A tryptophan on a strand of the target, flanked by arginines, marked one end of the binding site on ribose-phosphate pyrophosphokinase from Candidatus Methanofastidiosa. The binder was a 75-residue minibinder that met the site with two helices and their connecting loop. Every structure here, and every gain, loss or lack of change in stability, was computed rather than measured.

Target sequence: MEDFTFHSIFQSLKEIKISFDFDIVVGIARGGIIPSSILSFIYEKELFLIWLNLYGEGMPPKRIQEKPKLMRPFKGDFSGKKILLVDDLSKTGETIEFAKRILKEKGASEIKSLVLVGKGDYSLAEFKGCVKFPWKF

Starting binder: SKSEDAKVILKIYKRLKKIKNLDEEDQVEILKVIAQALYDVDKSGLKKLLEIAEESGDEKQVKVLEEVIKEFEKQ

Modelled complex:
Amino acid sequence: MEDFTFHSIFQSLKEIKISFDFDIVVGIARGGIIPSSILSFIYEKELFLIWLNLYGEGMPPKRIQEKPKLMRPFKGDFSGKKILLVDDLSKTGETIEFAKRILKEKGASEIKSLVLVGKGDYSLAEFKGCVKFPWKF
Amino acid sequence: SKSEDAKVILKIYKRLKKIKNLDEEDQVEILKVIAQALYDVDKSGLKKLLEIAEESGDEKQVKVLEEVIKEFEKQ
């Protein structure tokens, strides 16, 4: 169940029920670029990206930091905003929690996460080993 | 369908281009991700992506995309 296509992901994101009434979408780049942009497109919500990493590139990815690292300054004021925070894969939730702290510092009132695979408030599938997405580098 | 999926990918690329405060490196990374998604779905969409970059007048993105397309064609 690790063979994801763009079509299957797009259909699943159209079908998932998100009762959370969010104002904006924030994607965790790079992995979250496509799924967050799909959700921004479907729900017609403004889109932002936050650039983080915890693992190096490659297959399988190797951990390169003890904690997530902000790769570029993240700017903005999200006072009072309800945010759907999106990534492709979340194994431990560390990257999601780090991103949530940054967004809360920027004034976000409520944050819920959506991941394609793994740990999040919404997810399409459980993590069961190696996963390949059609947009990986 | 492949054609419909490619159209969606191009639409989300146009939405990604509207994000404020993207630096040049961010724009290059986004372009690479989009190009890879198009390559996996419908390679003809890469021509349309190149047209979008050319119409915007962004010569650096055009060069990056040409290099990415060339790399895919070696496979």

That tryptophan, Trp51, lay with Arg30 and Arg72 opposite the acidic start of the binder's second helix, which ran on toward the target's Pro134 to Phe137 loop. The first helix covered a largely hydrophobic surface including the target's Phe6, Ile38 and Phe41. Each variant was compared with the reference, the best design up to that point.

The first variant put valine in place of Lys32, glutamine in place of Ile34 and histidine in place of Asp40. These binder residues had rested on the target's Phe137, grazed its Ile34 and lain against its Pro134, respectively. The combination was predicted to destabilize the complex greatly. Val32 only brushed the target's Arg30, Gln34 had no lasting contact, and His40 leaned on Phe137. Elsewhere, the binder's Asp5 lost its hydrogen bond to His7. No single replacement could be blamed.

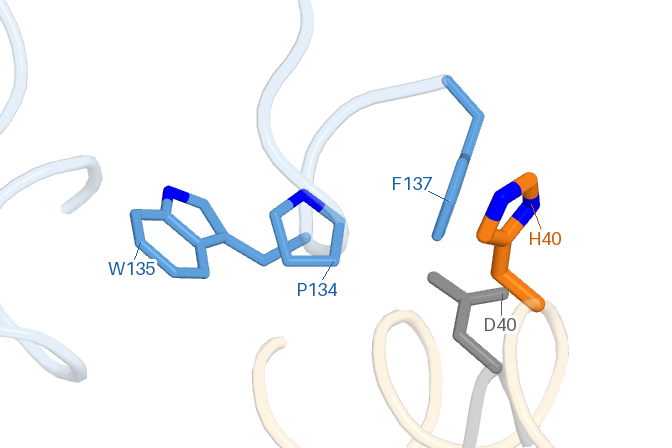
Histidine (orange) in place of Asp40 (gray), with the target's Pro134, Trp135 and Phe137 in blue. Only one of the repeated predictions is pictured each time, with dashes for its possible hydrogen bonds; only those that persist from model to model count as bonds in the text.

Next came leucine in place of Ile12, a first-helix residue nestled among the target's Ile34, Ser37, Ile38 and Phe41. This was predicted to stabilize the complex, and it became the reference. Leu12 gave up Ile34 and reached Phe6, keeping its other partners. Leucine branches farther from the backbone and favors helices more than isoleucine does, and either property may have helped.

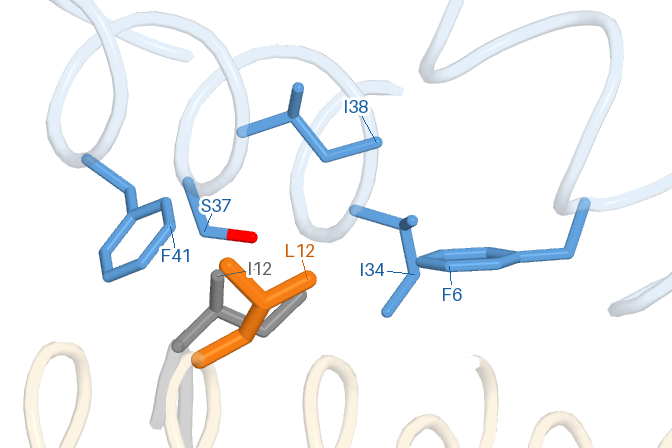
Leucine in place of Ile12, among the target's Phe6, Ile34, Ser37, Ile38 and Phe41.

Tyrosine was tried in place of Arg15, which had hydrogen-bonded to the target's Ser40 and lain against Phe41. A large destabilization was predicted. Tyr15 kept the hydrogen bond but left Phe41, and the binder shifted, drawing its Leu16 off the target's Ile33 and Leu47. The shift may have been the cost, though the contacts did not show why tyrosine caused it.

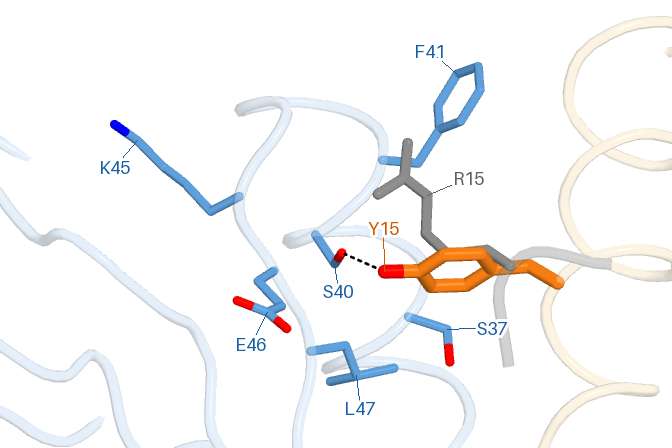
Tyrosine in place of Arg15, near the target's Ser40, Phe41 and Leu47.

A second-helix variant carried aspartate in place of Glu25, glutamate in place of Asp26 and alanine in place of Val33. Both original acids had formed salt bridges with the target's Arg72, Asp26 also touching Trp51, while Val33 met the target's Ile33, Ile34 and Phe137. Predicted stability was about unchanged, so the reference stood. The salt bridges survived and Glu26 hydrogen-bonded to Trp51, but Ala33 reached only Ile34. Gains and losses may have canceled.

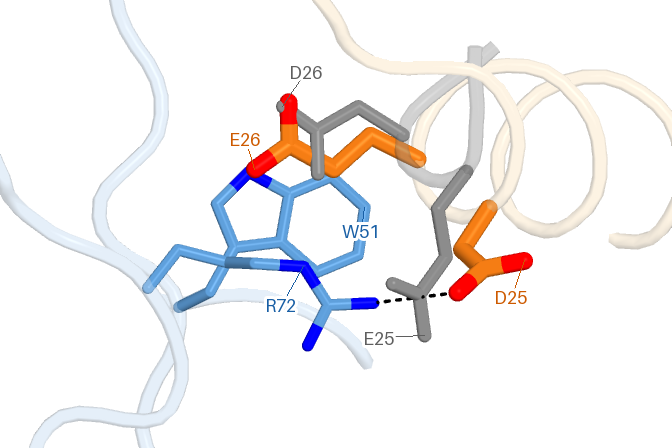
Glutamate in place of Asp26 and aspartate in place of Glu25, by the target's Trp51 and Arg72.

Glycine went in place of Asn21, a binder loop residue with no consistent target contact. The complex was predicted to be about as stable as before, and the replacement was not kept. Gly21 likewise stayed clear of the target, which probably explained the indifference.

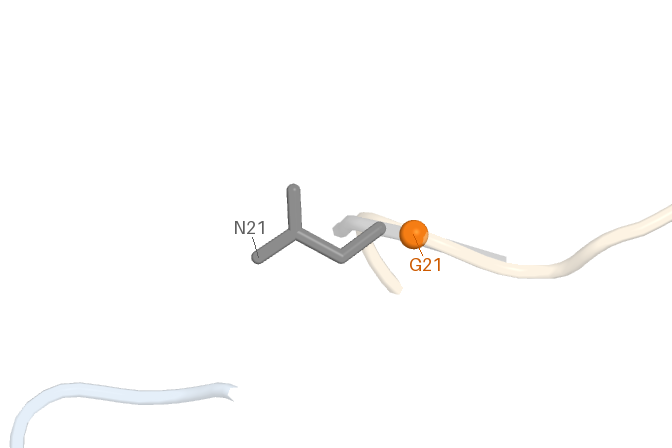
Glycine in place of Asn21, with no target residue near enough to draw.

Alanine in place of Leu16 shortened a first-helix side chain that had touched the target's Ile33, Ser37 and Leu47. It was predicted to destabilize the complex. Ala16 held none of those contacts, its methyl group presumably too short to cover the hydrophobic patch.

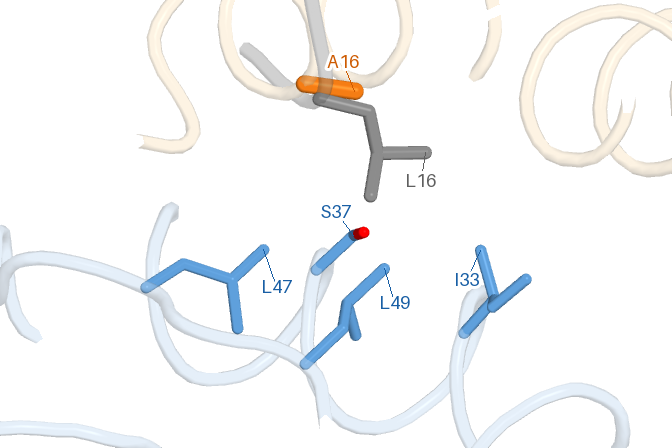
Alanine in place of Leu16, facing the target's Ile33, Ser37, Leu47 and Leu49.

Another variant had methionine in place of Val33, the binder residue against the target's Ile33, Ile34 and Phe137. The prediction was a less stable complex. Met33 left Ile34 and stretched to Arg30 and Trp51, while the binder's Leu12 lost Phe6 and its Asp5 rearranged around His7. The longer chain may have crowded the interface and unsettled the first helix.

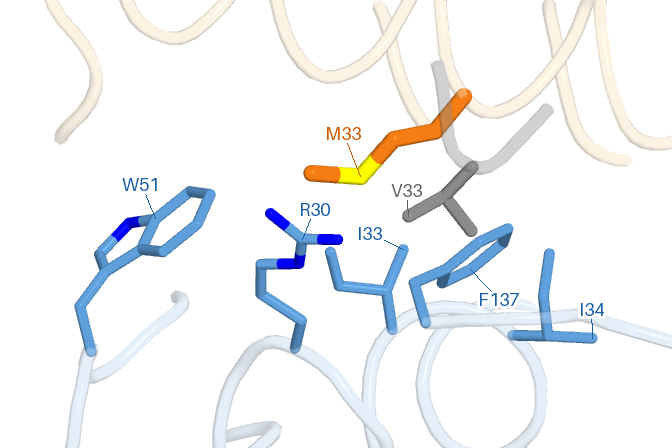
Methionine in place of Val33, among the target's Arg30, Ile33, Ile34, Trp51 and Phe137.

Serine in place of Ile9, tryptophan in place of Asp26 and glycine in place of Glu29 were tested together. Ile9 had covered the target's Phe6, while the acids had touched Trp51 and paired with Arg72 and Arg30, respectively. This variant was predicted to destabilize the complex severely. It could not be placed reliably on the target, so its contacts were unknown. Lost hydrophobic cover, lost charges, added bulk or a helix weakened by glycine could each have contributed.

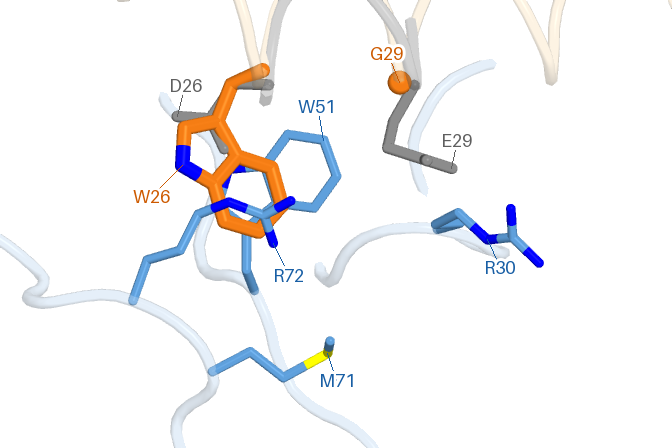
Tryptophan in place of Asp26 and glycine in place of Glu29, laid onto the reference pose near the target's Arg30, Trp51 and Arg72.

The same acids, with their salt bridges and Trp51 contacts, changed again with glutamine in place of Asp26 and aspartate in place of Glu29. Alongside came threonine in place of Ala37, which had only skimmed the target's Ile34 and Trp135. Together they were predicted to stabilize the complex, and all three entered the reference. Gln26 and Asp29 stayed against their arginines without salt bridges, Asp29 hydrogen-bonded to Trp51, and Thr37 reached Phe6. In the binder's loop, Leu22 met Trp51 and Asp23 paired with Arg72. A better fit around Trp51 may have helped, but no replacement could be credited alone.

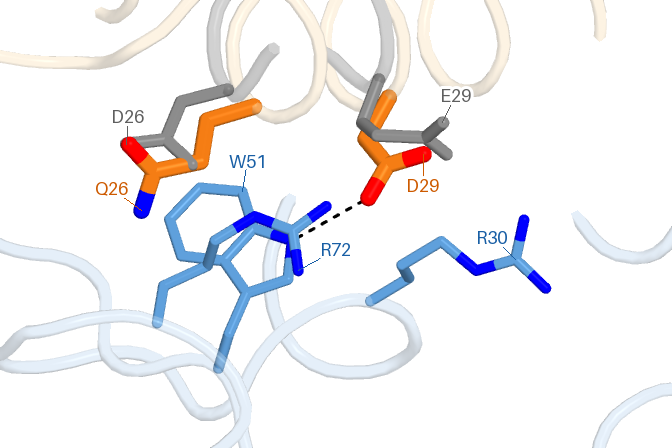
Aspartate in place of Glu29 and glutamine in place of Asp26, beside the target's Arg30, Trp51 and Arg72.

Methionine was then put in place of Gln26, which lay on the target's Trp51 and Arg72. Predicted stability hardly moved, and glutamine stayed. Met26 touched the same residues, suggesting that packing here mattered more than polarity.

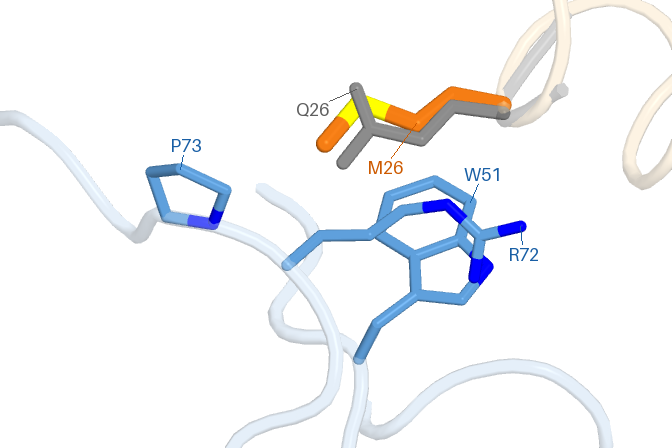
Methionine in place of Gln26, near the target's Trp51, Arg72 and Pro73.

Glutamate in place of Asp23 lengthened the loop acid paired with the target's Arg72. This was predicted to be neutral and was not adopted. Glu23 kept the salt bridge, the flexible arginine apparently accommodating either length.

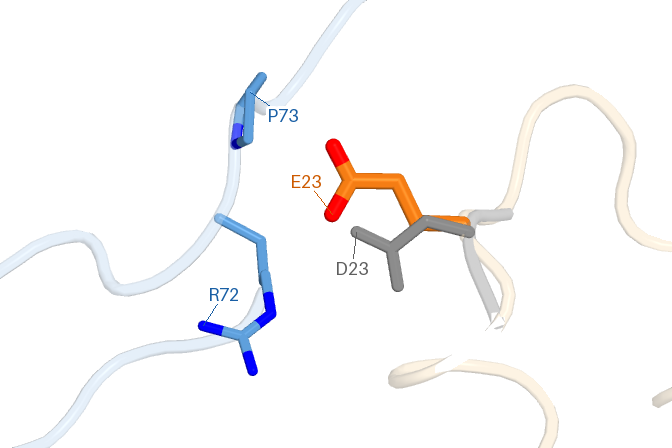
Glutamate in place of Asp23, near the target's Arg72 and Pro73.

Aspartate in place of Glu25 returned on its own, shortening a side chain that both lay against the target's Arg72 and paired with its charge. No appreciable change was predicted, so Glu25 remained. Asp25 kept only the salt bridge, implying that the extra packing added little.

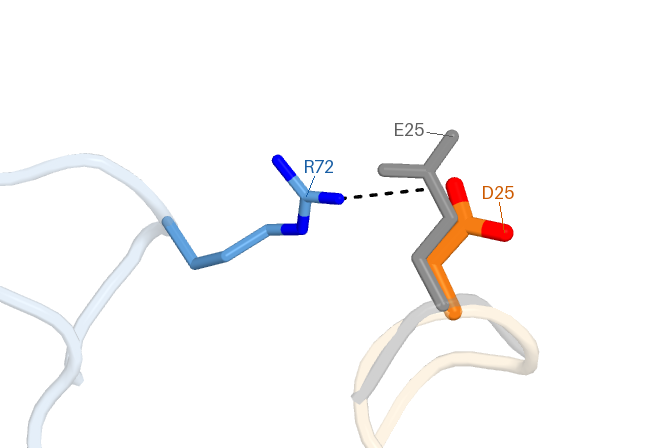
Aspartate in place of Glu25, beside the target's Arg72.

Lysine was tried in place of Arg15, the binder's contact with the target's Ser40 and Phe41. It was predicted neither to stabilize nor to destabilize the complex, and arginine stayed. Lys15 reproduced both the hydrogen bond and the packing, as might be expected of another long, basic side chain.

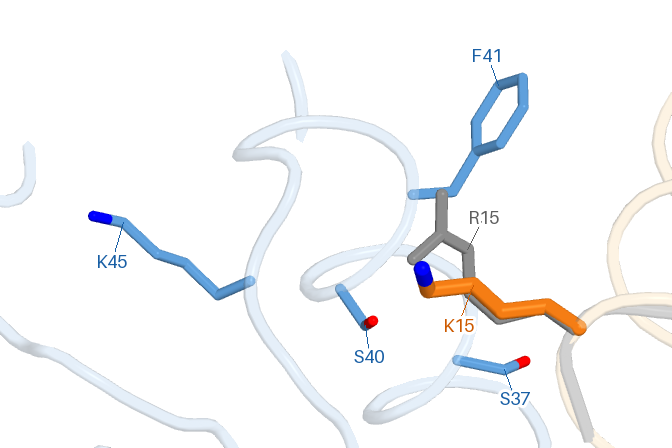
Lysine in place of Arg15, near the target's Ser40 and Phe41.

Asparagine in place of Asp40 removed the charge from the binder residue resting on the target's Pro134. The complex was predicted to be more stable, making this the reference. Asn40 stayed on Pro134 and hydrogen-bonded to the backbone of Pro134 and Lys136, although the binder's Thr37 slipped off Phe6. An amide can donate hydrogen bonds to backbone carbonyls, as a carboxylate cannot, which likely accounted for the gain.

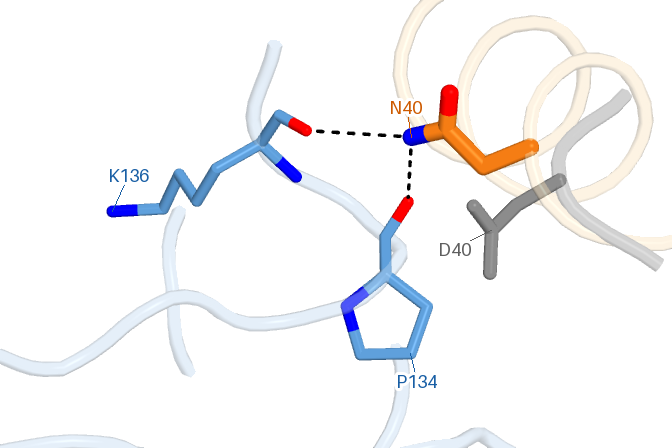
Asparagine in place of Asp40, against the target's Pro134 and Lys136.

Lysine in place of Arg15 was retested on this reference, where arginine still met the target's Ser40 and Phe41. The prediction again showed little difference, and nothing was carried forward. Lys15 once more preserved the contacts.

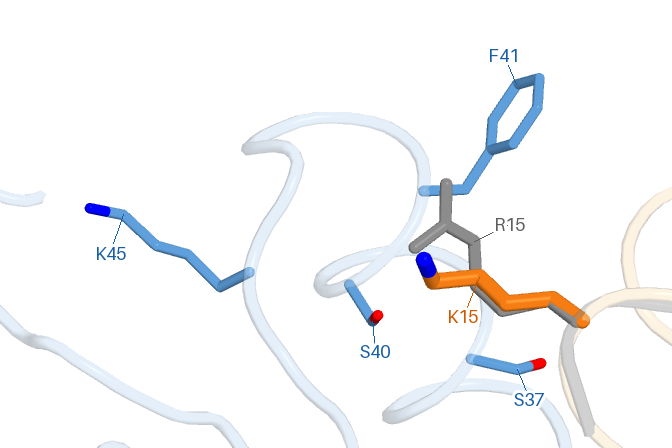
Lysine in place of Arg15, with the target's Ser37, Ser40, Phe41 and Lys45.

Phenylalanine in place of Arg15 put a nonpolar ring where the hydrogen bond to the target's Ser40 and the Phe41 contact had been. It was predicted to leave stability much the same and was not retained. Phe15 lost both but lay against Ser40 and took over Leu47 from the binder's Leu16. The hydrogen bond thus seemed dispensable, and an aromatic ring alone could not explain the earlier tyrosine result, though that came on a different reference.

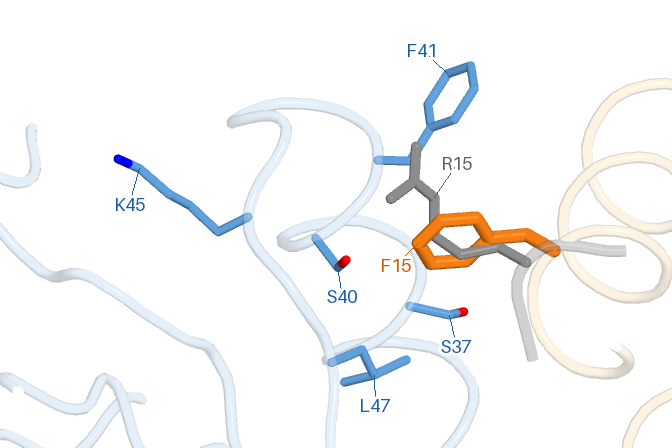
Phenylalanine in place of Arg15, near the target's Ser40, Phe41 and Leu47.

The best design overall carried Leu12, Gln26, Asp29, Thr37 and Asn40. It was predicted to form a much more stable complex than the starting binder, with a confidently modelled interface.

Final binder: SKSEDAKVILKLYKRLKKIKNLDEEQQVDILKVIAQTLYNVDKSGLKKLLEIAEESGDEKQVKVLEEVIKEFEKQ

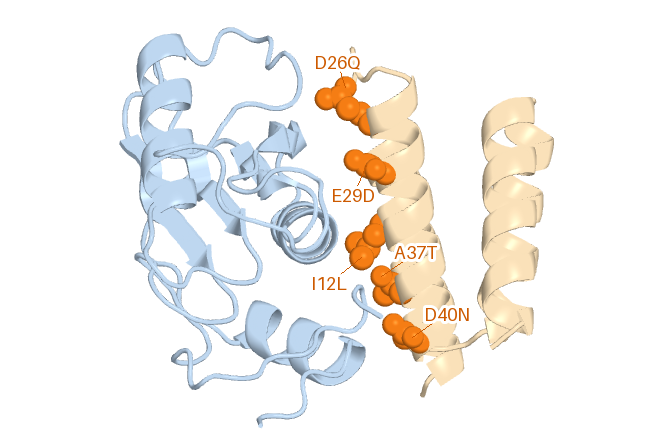
The whole final complex, with the target pale blue, the binder pale orange and the side chains that differ from the start as orange spheres.

The predictions favored leucine at binder position 12, between the target's Phe6 and Phe41, a full-sized hydrophobic residue at 16 over Ile33 and Leu47, and a compact one at 33. At 40 they favored asparagine, hydrogen-bonded to the backbone of Pro134 and Lys136. Around Trp51 they preferred Gln26 and Asp29, supported only as a set with Thr37, while acids of either length at 23 and 25 served Arg72. Position 15 accepted arginine, lysine or phenylalanine, and 26 also accepted methionine. The predictions argued against tyrosine at 15, alanine at 16 and methionine at 33, and against the combinations of Val32, Gln34 and His40 or Ser9, Trp26 and Gly29.